Mutations in a minibinder against a deaminase domain protein

A lone tryptophan, set in a helix beside tyrosine and isoleucine side chains, marks the binding site on the target, a CMP/dCMP-type deaminase domain-containing protein from the Patescibacteria group. The binding effects described here come from computed structures, and neither the structures nor the outcomes are measured.

Target sequence: MKKDFKKRPSWDKYFMNIAELISYRATCLDRKFGAVIIDNNSKRILSTGYNGSPNKLPHCNDKGCKEINDHCVRTIHAEQNAIIQLAKYGGSNNIDKEKNIFIYLFGRRPCLLCVKILINYGVKKIIFKNSNPPRYGHRKEDEFADEMLKQSHIELIEYNE

Starting binder sequence: SLYEGYYVDPRVVQPVRQGPDEALVIITIFDKDGEPYDFLAAFIPLAEAQAIMRDPDKLRAYVRQAIKENQ

Modelled complex:
């Protein structure tokens, strides 16, 4: 795939467009999310992820959505898969000290569970772009997630370009 | 690195294994000030991506072909 910028993009625009590209691989019929984790010092991509069923299990595009209590239970979130890729495969791009790790999320802001995971991984900034149409989470969970991010000194920024 | 008159930074990124063994290859094109100007991206077989990263001549050929196909 080619992305042709008529004008020089900002780094946020560059990585958000890559996160959107990644989301096209998602196996959910309804919700397509993509994640890109970078080392912001070197501008290298450390990992990517998209939402989908665990390996070797049925995907939503094969068996339909599975919801329990208004929550999708079939798929792993894009950001979770990106973190799992880092943990499992490491790659030559790991940074040992003074980490400056950003995550770009296409689709929606991270849910409360994912925020806890991202805090423990040590991200410094979370940039997200809502899909069109937007997907909303639970307001009180999002408010608590915001509190946790503030206490952890992690920026959460909505991308509006 | 300079390829066919472009300043580029080819990067290989493995997707999370949820299906076929693929890697994402991103070729970032920079302007003379070192800012991104464009990018070319493709999912390719993981073994192919590993081969081009081990061999500078193969990487150069891959980048050259990708630029040519997207002119």
């Amino acid at each position: 795939m080619k992305k042709d910028f008529k004008k020089r993009p900002s780094w946020d625009k560059y990585f958000m467009n890559i996160a959107e590209l990644i989301s096209y691989r998602a196996t959910c019929l309804d919700r397509k999310f993509g994640a890109v984790i970078i080392d912001n010092n070197s501008k290298r991509i450390l990992s990517t992820g998209y939402n989908g069923s665990p390996n070797k299990l049925p995907h939503c595009n094969d068996k339909g959505c599975k919801e329990i209590n208004d929550h999708c239970v079939r798929t792993i979130h894009a950001e979770q898969n990106a973190i799992i890729q880092l943990a499992k495969y490491g790659g030559s791009n790991n940074i040992d000290k003074e980490k400056n790790i950003f995550i770009y999320l296409f689709g929606r802001r991270p849910c409360l569970l994912c925020v806890k995971i991202l805090i423990n991984y040590g991200v410094k900034k979370i940039i997200f772009k809502n899909s069109n149409p937007p997907r909303y989470g639970h307001r009180k969970e999002d408010e608590f997630a915001d509190e946790m991010l503030k206490q952890s000194h992690i920026e959460l920024i909505e991308y509006n370009e | 690195s300079l390829y066919e008159g472009y300043y580029v930074d080819p990067r290989v990124v493995q997707p999370v294994r949820q299906g076929p063994d693929e890697a994402l290859v991103i070729i970032t094109i920079f302007d003379k000030d070192g800012e991104p100007y464009d990018f070319l991206a493709a999912f390719i077989p993981l073994a192919e991506a590993q081969a081009i990263m081990r061999d500078p001549d193969k990487l150069r050929a891959y980048v050259r072909q990708a630029i040519k196909e997207n002119q």

The 71-residue binder initially lays strand residues I26, T28, F30 and F39 against the target's helical W11, Y14 and I18, and also reaches target R25, R44, Q85 and Y89. Each trial mutates the current lead, the best binder so far, and is compared with it.

Trial 1 tests R11Y in a binder loop, where the arginine lies against target R44 despite their like charges. The variant ranks worse and is dropped. No reliable pose emerges, so the cause is unclear, but removing the charge clash with tyrosine is evidently not enough.

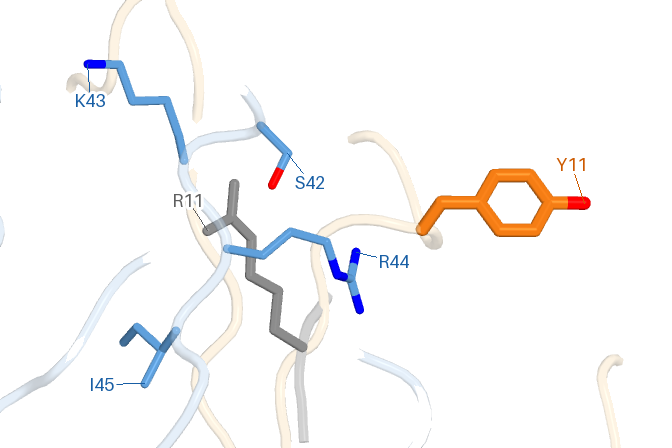
R11Y, laid onto the earlier pose near target K43, R44 and I45, with the old side chain gray, the new one orange and target residues blue. Only one of the repeated predictions is pictured each time, with dashes for its possible hydrogen bonds; the text counts only contacts that most of the models share.

Trial 2 combines R11D, V12F and R17P. Binder R11 faces target R44, its loop neighbor V12 has no steady contact, and strand residue R17 packs and hydrogen-bonds with target Y89. Predicted binding is improved, and this becomes the current lead. In a shifted pose, D11 makes a backbone hydrogen bond to target R44, F12 packs against target W11, K43 and R44, and P17 makes a backbone hydrogen bond to target Q85 while still touching Y89. Binder D31 loses its salt bridge to target R8. Charge relief and new aromatic packing plausibly help, though their shares cannot be separated.

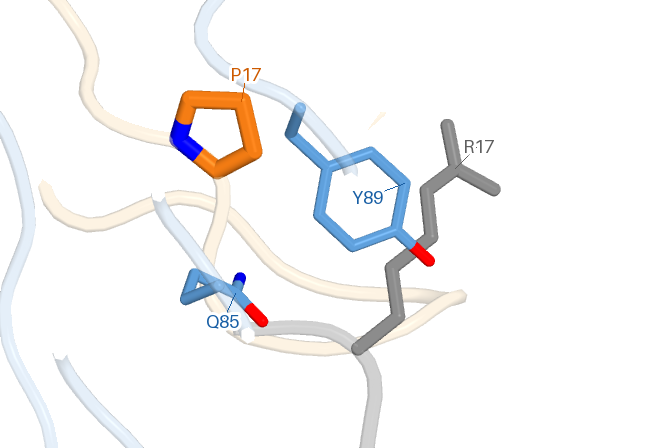
R17P near target Q85 and Y89, with the old binder laid onto the new pose.

Trial 3 makes V16I at a strand position now resting on target I45 and S47. The variant outperforms the current lead in silico and replaces it. I16 packs on target I45 alone, and binder Q14 gains packing there too. The extra carbon may slightly refine the fit against this hydrophobic strand residue.

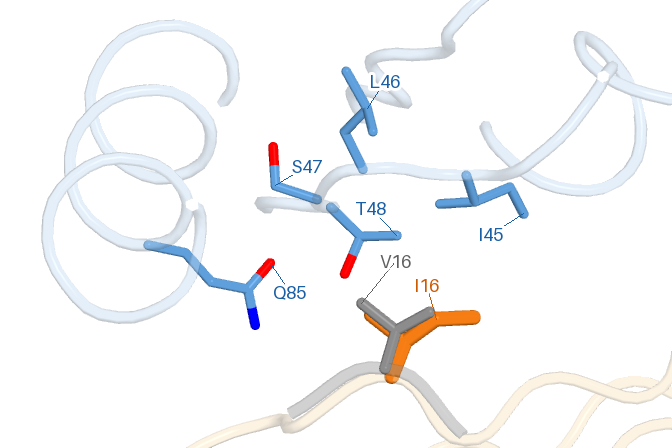
V16I beside target I45, S47 and T48.

In trial 4, P10A replaces a loop proline with no steady target contact. Predicted affinity falls sharply, and the proline stays. Alanine makes no steady contact either, but the pose moves, parting binder F12 from target W11 and breaking the bond from binder P17 to target Q85. The rigid proline probably holds the loop in shape for its neighbors.

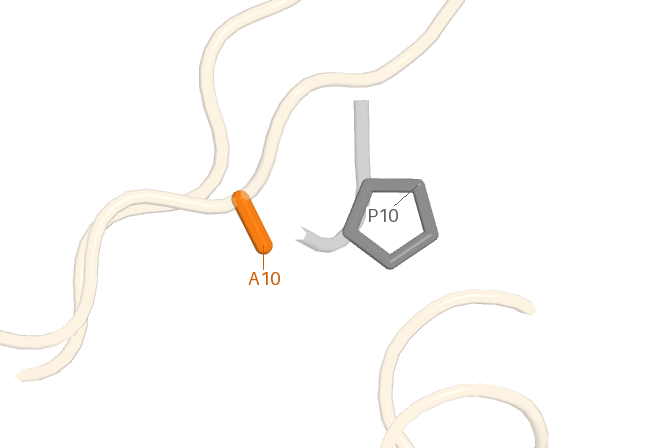
P10A, with the old binder laid onto the new pose and no target residue close enough to draw.

Trial 5 introduces the strand mutations E22K, Y37S and D38W. Binder E22 forms a salt bridge with target R25, Y37 has no steady contact, and D38 grazes target Y14. The variant is predicted to bind far worse and is discarded. Its pose is too uncertain to assign contacts. Lysine facing arginine could be repulsive, but either other mutation may be responsible.

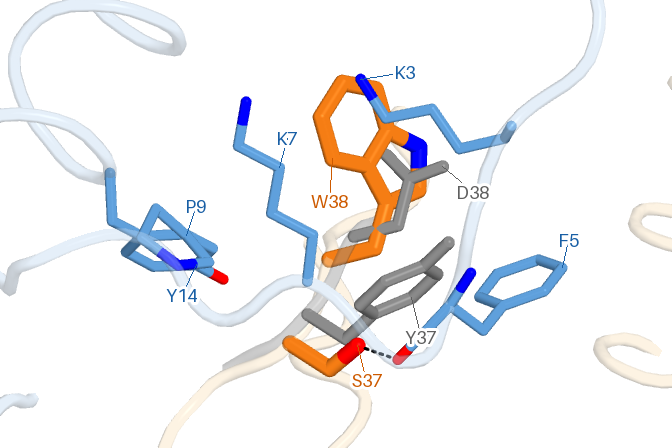
D38W and Y37S near target K3, F5, P9 and Y14.

Trial 6 brings together P15A, Y37D and F43W, all in strands. Binder P15 and Y37 lack steady contacts, while F43 lies on target R25. Predicted affinity rises, and all three are carried forward. W43 covers target L21 as well as R25, whereas A15 still has no steady partner and D37 only brushes target P9. The broader ring, suited to both a leucine and an arginine's long side chain, is the likeliest contributor, although it is not tested alone.

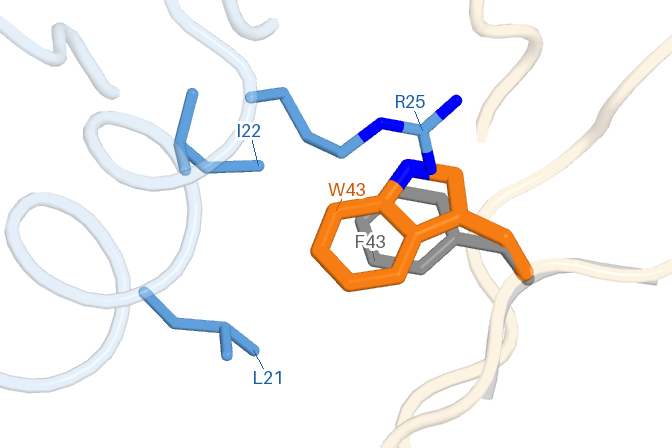
F43W beside target L21, I22 and R25.

Trial 7 tests D11S, P17Y and P36L. Binder D11 and P17 make backbone hydrogen bonds to target R44 and Q85, respectively, and loop residue P36 sits on target W11 and Y14. The variant underperforms in silico and is set aside. Both bonds survive, Y17 packs on target Y89, and L36 adds target P9. Other contacts appear, although binder F39 leaves target L21. These changes do not clearly explain the result; losing proline rigidity or the negative charge near target R44 may matter.

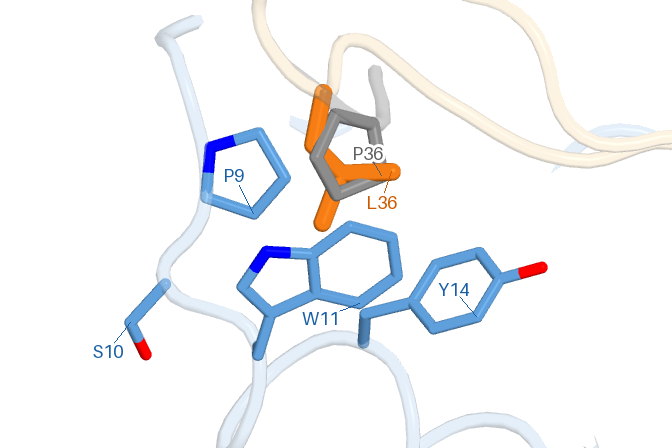
P36L beside target P9, W11 and Y14.

Trial 8 makes Q14V. This strand glutamine packs on target R44 and I45 and hydrogen-bonds to the I45 backbone. Predicted binding is greatly reduced, so glutamine is retained. Valine makes only glancing contact with target I45, and is probably too short for the packing as well as lacking an amide for the bond.

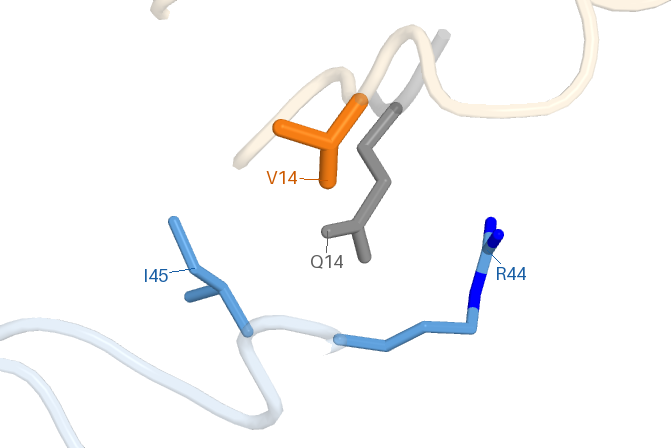
Q14V beside target R44 and I45.

Trial 9 combines G19A, E22Q and D37T. Binder G19, in a loop, grazes target Y89, E22 pairs with target R25, and D37 brushes target P9. Predicted binding is essentially unchanged, and the current lead stands. Q22 hydrogen-bonds to target R25, A19 lightly touches target Y50 and Q85, and T37 has no steady contact. A neutral polar partner for the arginine appears acceptable, at least in this combination.

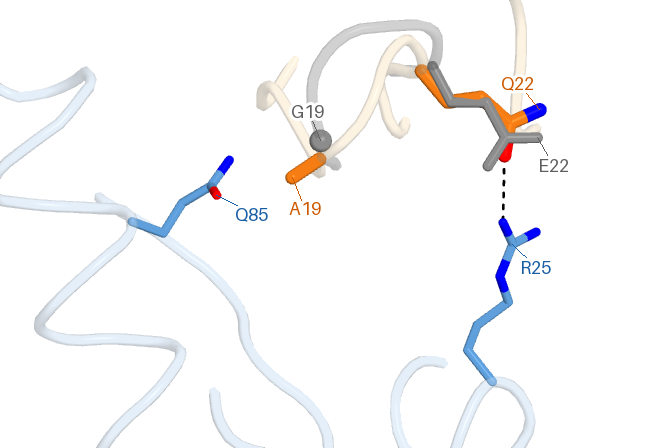
G19A and E22Q near target R25 and Q85.

In trial 10, W43E replaces the ring covering target L21 and R25. The variant ranks far worse and is rejected. E43 forms a salt bridge with target R25, but binder E22 loses its own. The design thus seems to give up hydrophobic packing merely to exchange one acidic partner for another.

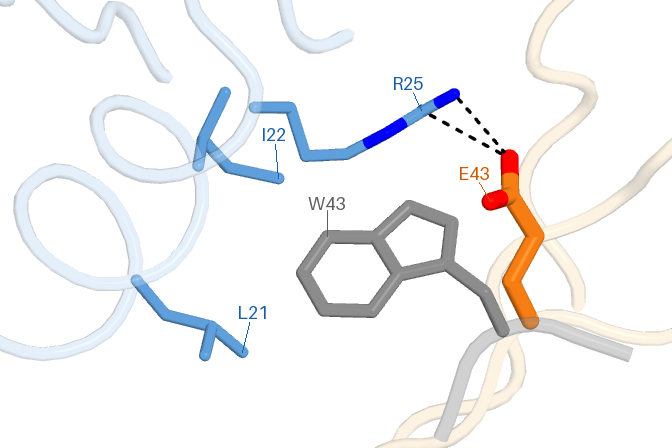
W43E beside target L21, I22 and R25.

Trial 11 introduces Q14N, Q18H and P36A. Binder Q14 engages target R44 and I45, loop residue Q18 hydrogen-bonds to target T48, and P36 rests on target W11 and Y14. Predicted affinity falls steeply, and none is kept. N14 preserves the contacts with target I45 but misses R44, H18 keeps its bond and adds target Y50, and A36 retains its partners. Binder W43 trades target L21 for I22. The shorter amide and smaller alanine may fit less closely, but no single cause is established.

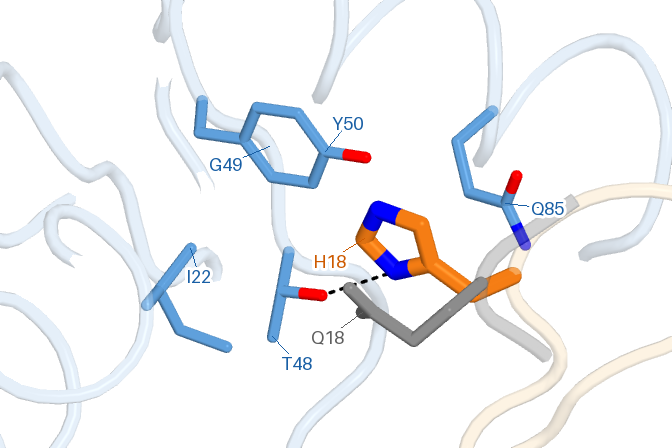
Q18H near target T48, Y50 and Q85.

Trial 12 tests F12Y, D31R and P36K, all in loops. Binder F12 packs on target W11 and K43, D31 has no steady contact, and P36 lies on target W11 and Y14. The variant underperforms by a wide margin in silico and is dropped. The pose shifts: Y12 hydrogen-bonds to the backbone of target S42 instead of packing, K36 only skims target P9, and R31 finds no steady partner. Losing nonpolar cover on target W11 from both positions is a likely explanation.

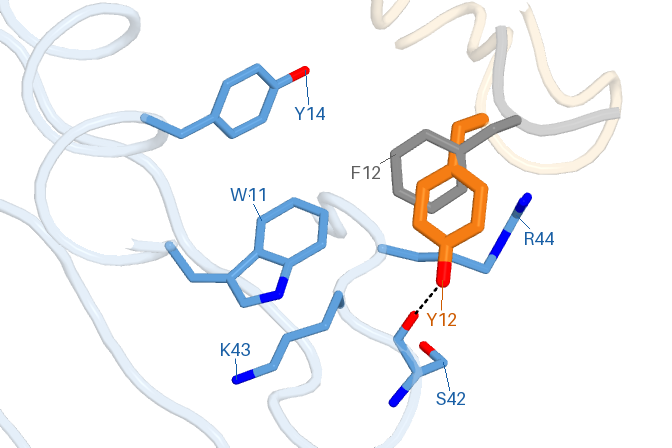
F12Y near target W11, S42 and K43.

Trial 13 combines F12I, D31T and D38N. Binder F12 rests on target W11 and K43, D31 lacks a steady partner, and D38 grazes target Y14. Predicted binding is reduced, leaving the current lead in place. I12 just reaches target R44, T31 and N38 make only faint contacts, and binder D11 loses its backbone bond to target R44. Although not isolated here, isoleucine seems a poor substitute for a flat ring against the tryptophan.

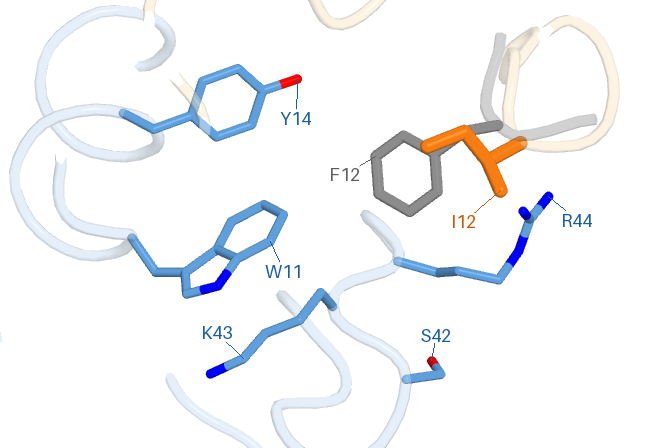
F12I near target W11, K43 and R44.

Trial 14 makes I16V, returning the residue on target I45 to valine. The variant ranks about the same and is not adopted. V16 packs on target I45 and S47, binder G19 gains a backbone hydrogen bond to target Q85, and binder W43 adds target I22. The advantage of isoleucine in trial 3 therefore appears to depend on the surrounding sequence.

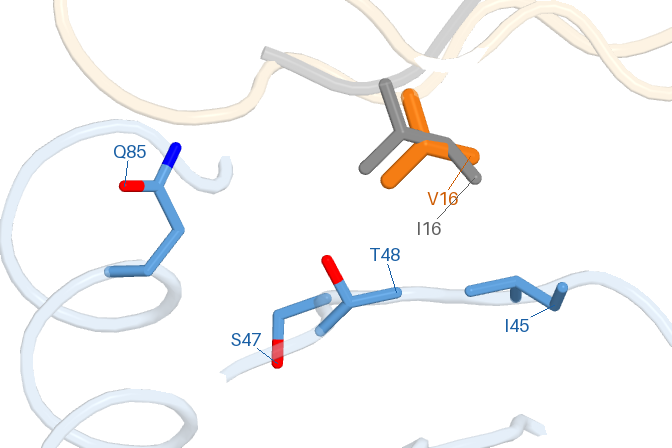
I16V beside target I45, S47 and T48.

In trial 15, Q14R replaces the glutamine that packs on target R44 and I45 and bonds to the latter's backbone. This variant is predicted to bind much worse and is discarded. R14 loses target I45 and lies against the like charge of R44. Repulsion probably compounds the lost bond, and together with the valine and asparagine variants this suggests that both length and a neutral amide matter.

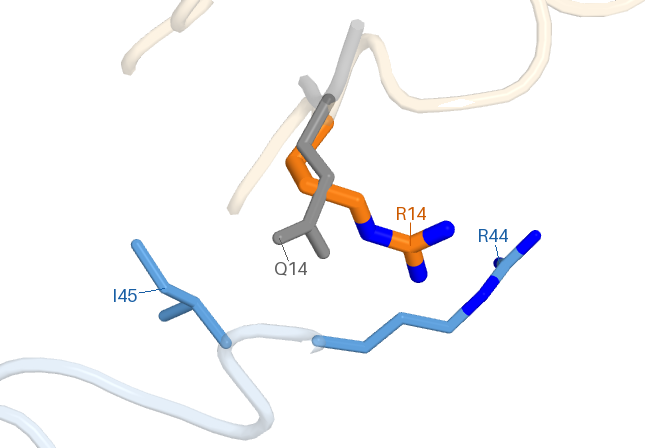
Q14R beside target R44 and I45.

Trial 16 tests I16M at the strand position on target I45. Predicted affinity falls, and isoleucine stays. Methionine touches the same residue, so the contacts offer no explanation. Its flexible chain may suit a strand less well than the beta-branched isoleucine or valine.

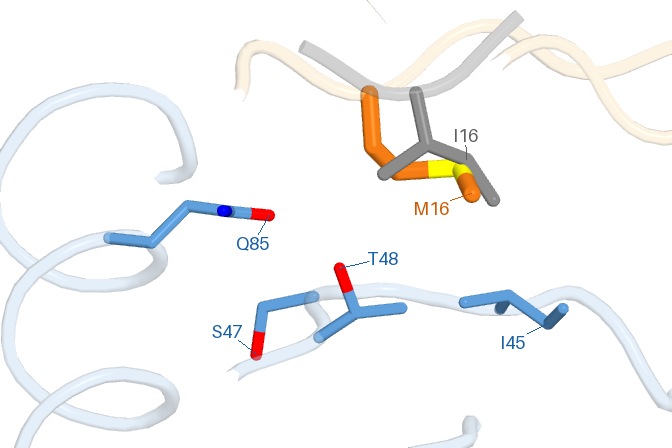
I16M beside target I45, S47 and Q85.

Trial 17 makes L24G at a strand residue that only brushes target I22. The variant ranks far worse and is not kept. Glycine has no steady target contact, but so small a loss hardly accounts for the effect. More likely, it loosens the strand or removes packing within the binder.

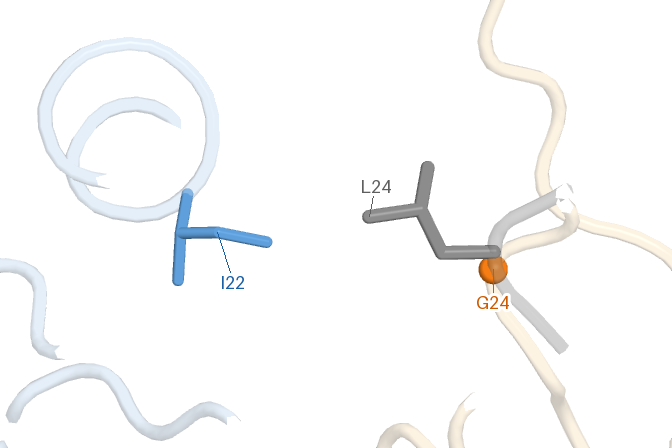
L24G near target I22.

Trial 18 introduces D11G, E22A and F39R. Binder D11 bonds through its backbone to target R44, E22 pairs with target R25, and strand residue F39 spans target Y14, N17, I18 and L21. Predicted binding is reduced, and the mutations are dropped. G11 keeps the backbone bond, but A22 loses the salt bridge. R39 packs on target Y14 and hydrogen-bonds to N17 while leaving I18 and L21. A charged chain probably suits this greasy helix face poorly, though the other mutations may contribute.

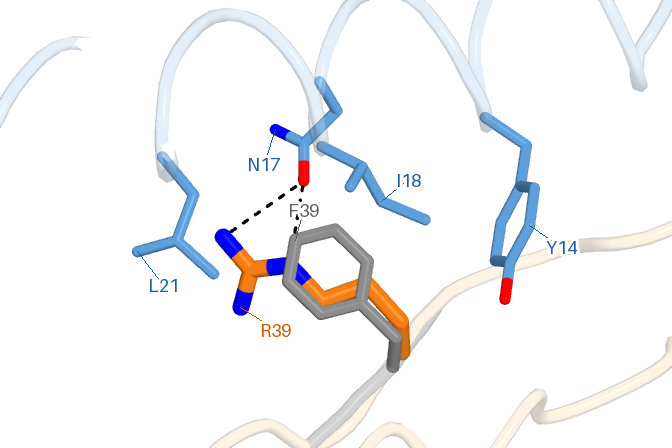
F39R beside target Y14, N17, I18 and L21.

The best design overall comes from trial 6 and carries R11D, V12F, P15A, V16I, R17P, Y37D and F43W. It ranks far better than the start, and its predicted interface is confident.

Final binder sequence: SLYEGYYVDPDFVQAIPQGPDEALVIITIFDKDGEPDDFLAAWIPLAEAQAIMRDPDKLRAYVRQAIKENQ

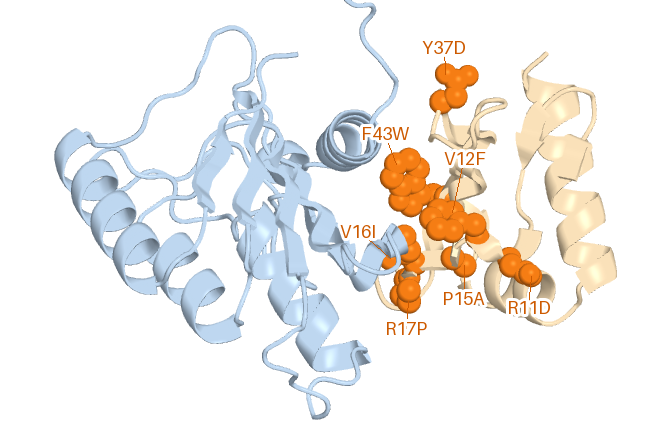
The final complex, with the target pale blue, the binder pale orange and side chains that differ from the start as orange spheres.

The predictions favor broad nonpolar cover of the target's helical face: binder F12 and P36 on target W11, F39 across target Y14 to L21, and a large aromatic at binder position 43 on target L21 and R25. Binder I26, T28 and F30 also contact this face but are untested. Along the target's R44 and I45 strand, the predictions favor glutamine at binder position 14 and isoleucine or valine at 16. Binder D11 and P17 supply backbone bonds to target R44 and Q85, Q18 bonds to target T48, and glutamate or perhaps glutamine at 22 serves target R25. The predictions disfavor positive charge facing those arginines, charged residues in place of nonpolar packing, and removal of binder P10 or L24, which appear to shape the binder while making little or no contact.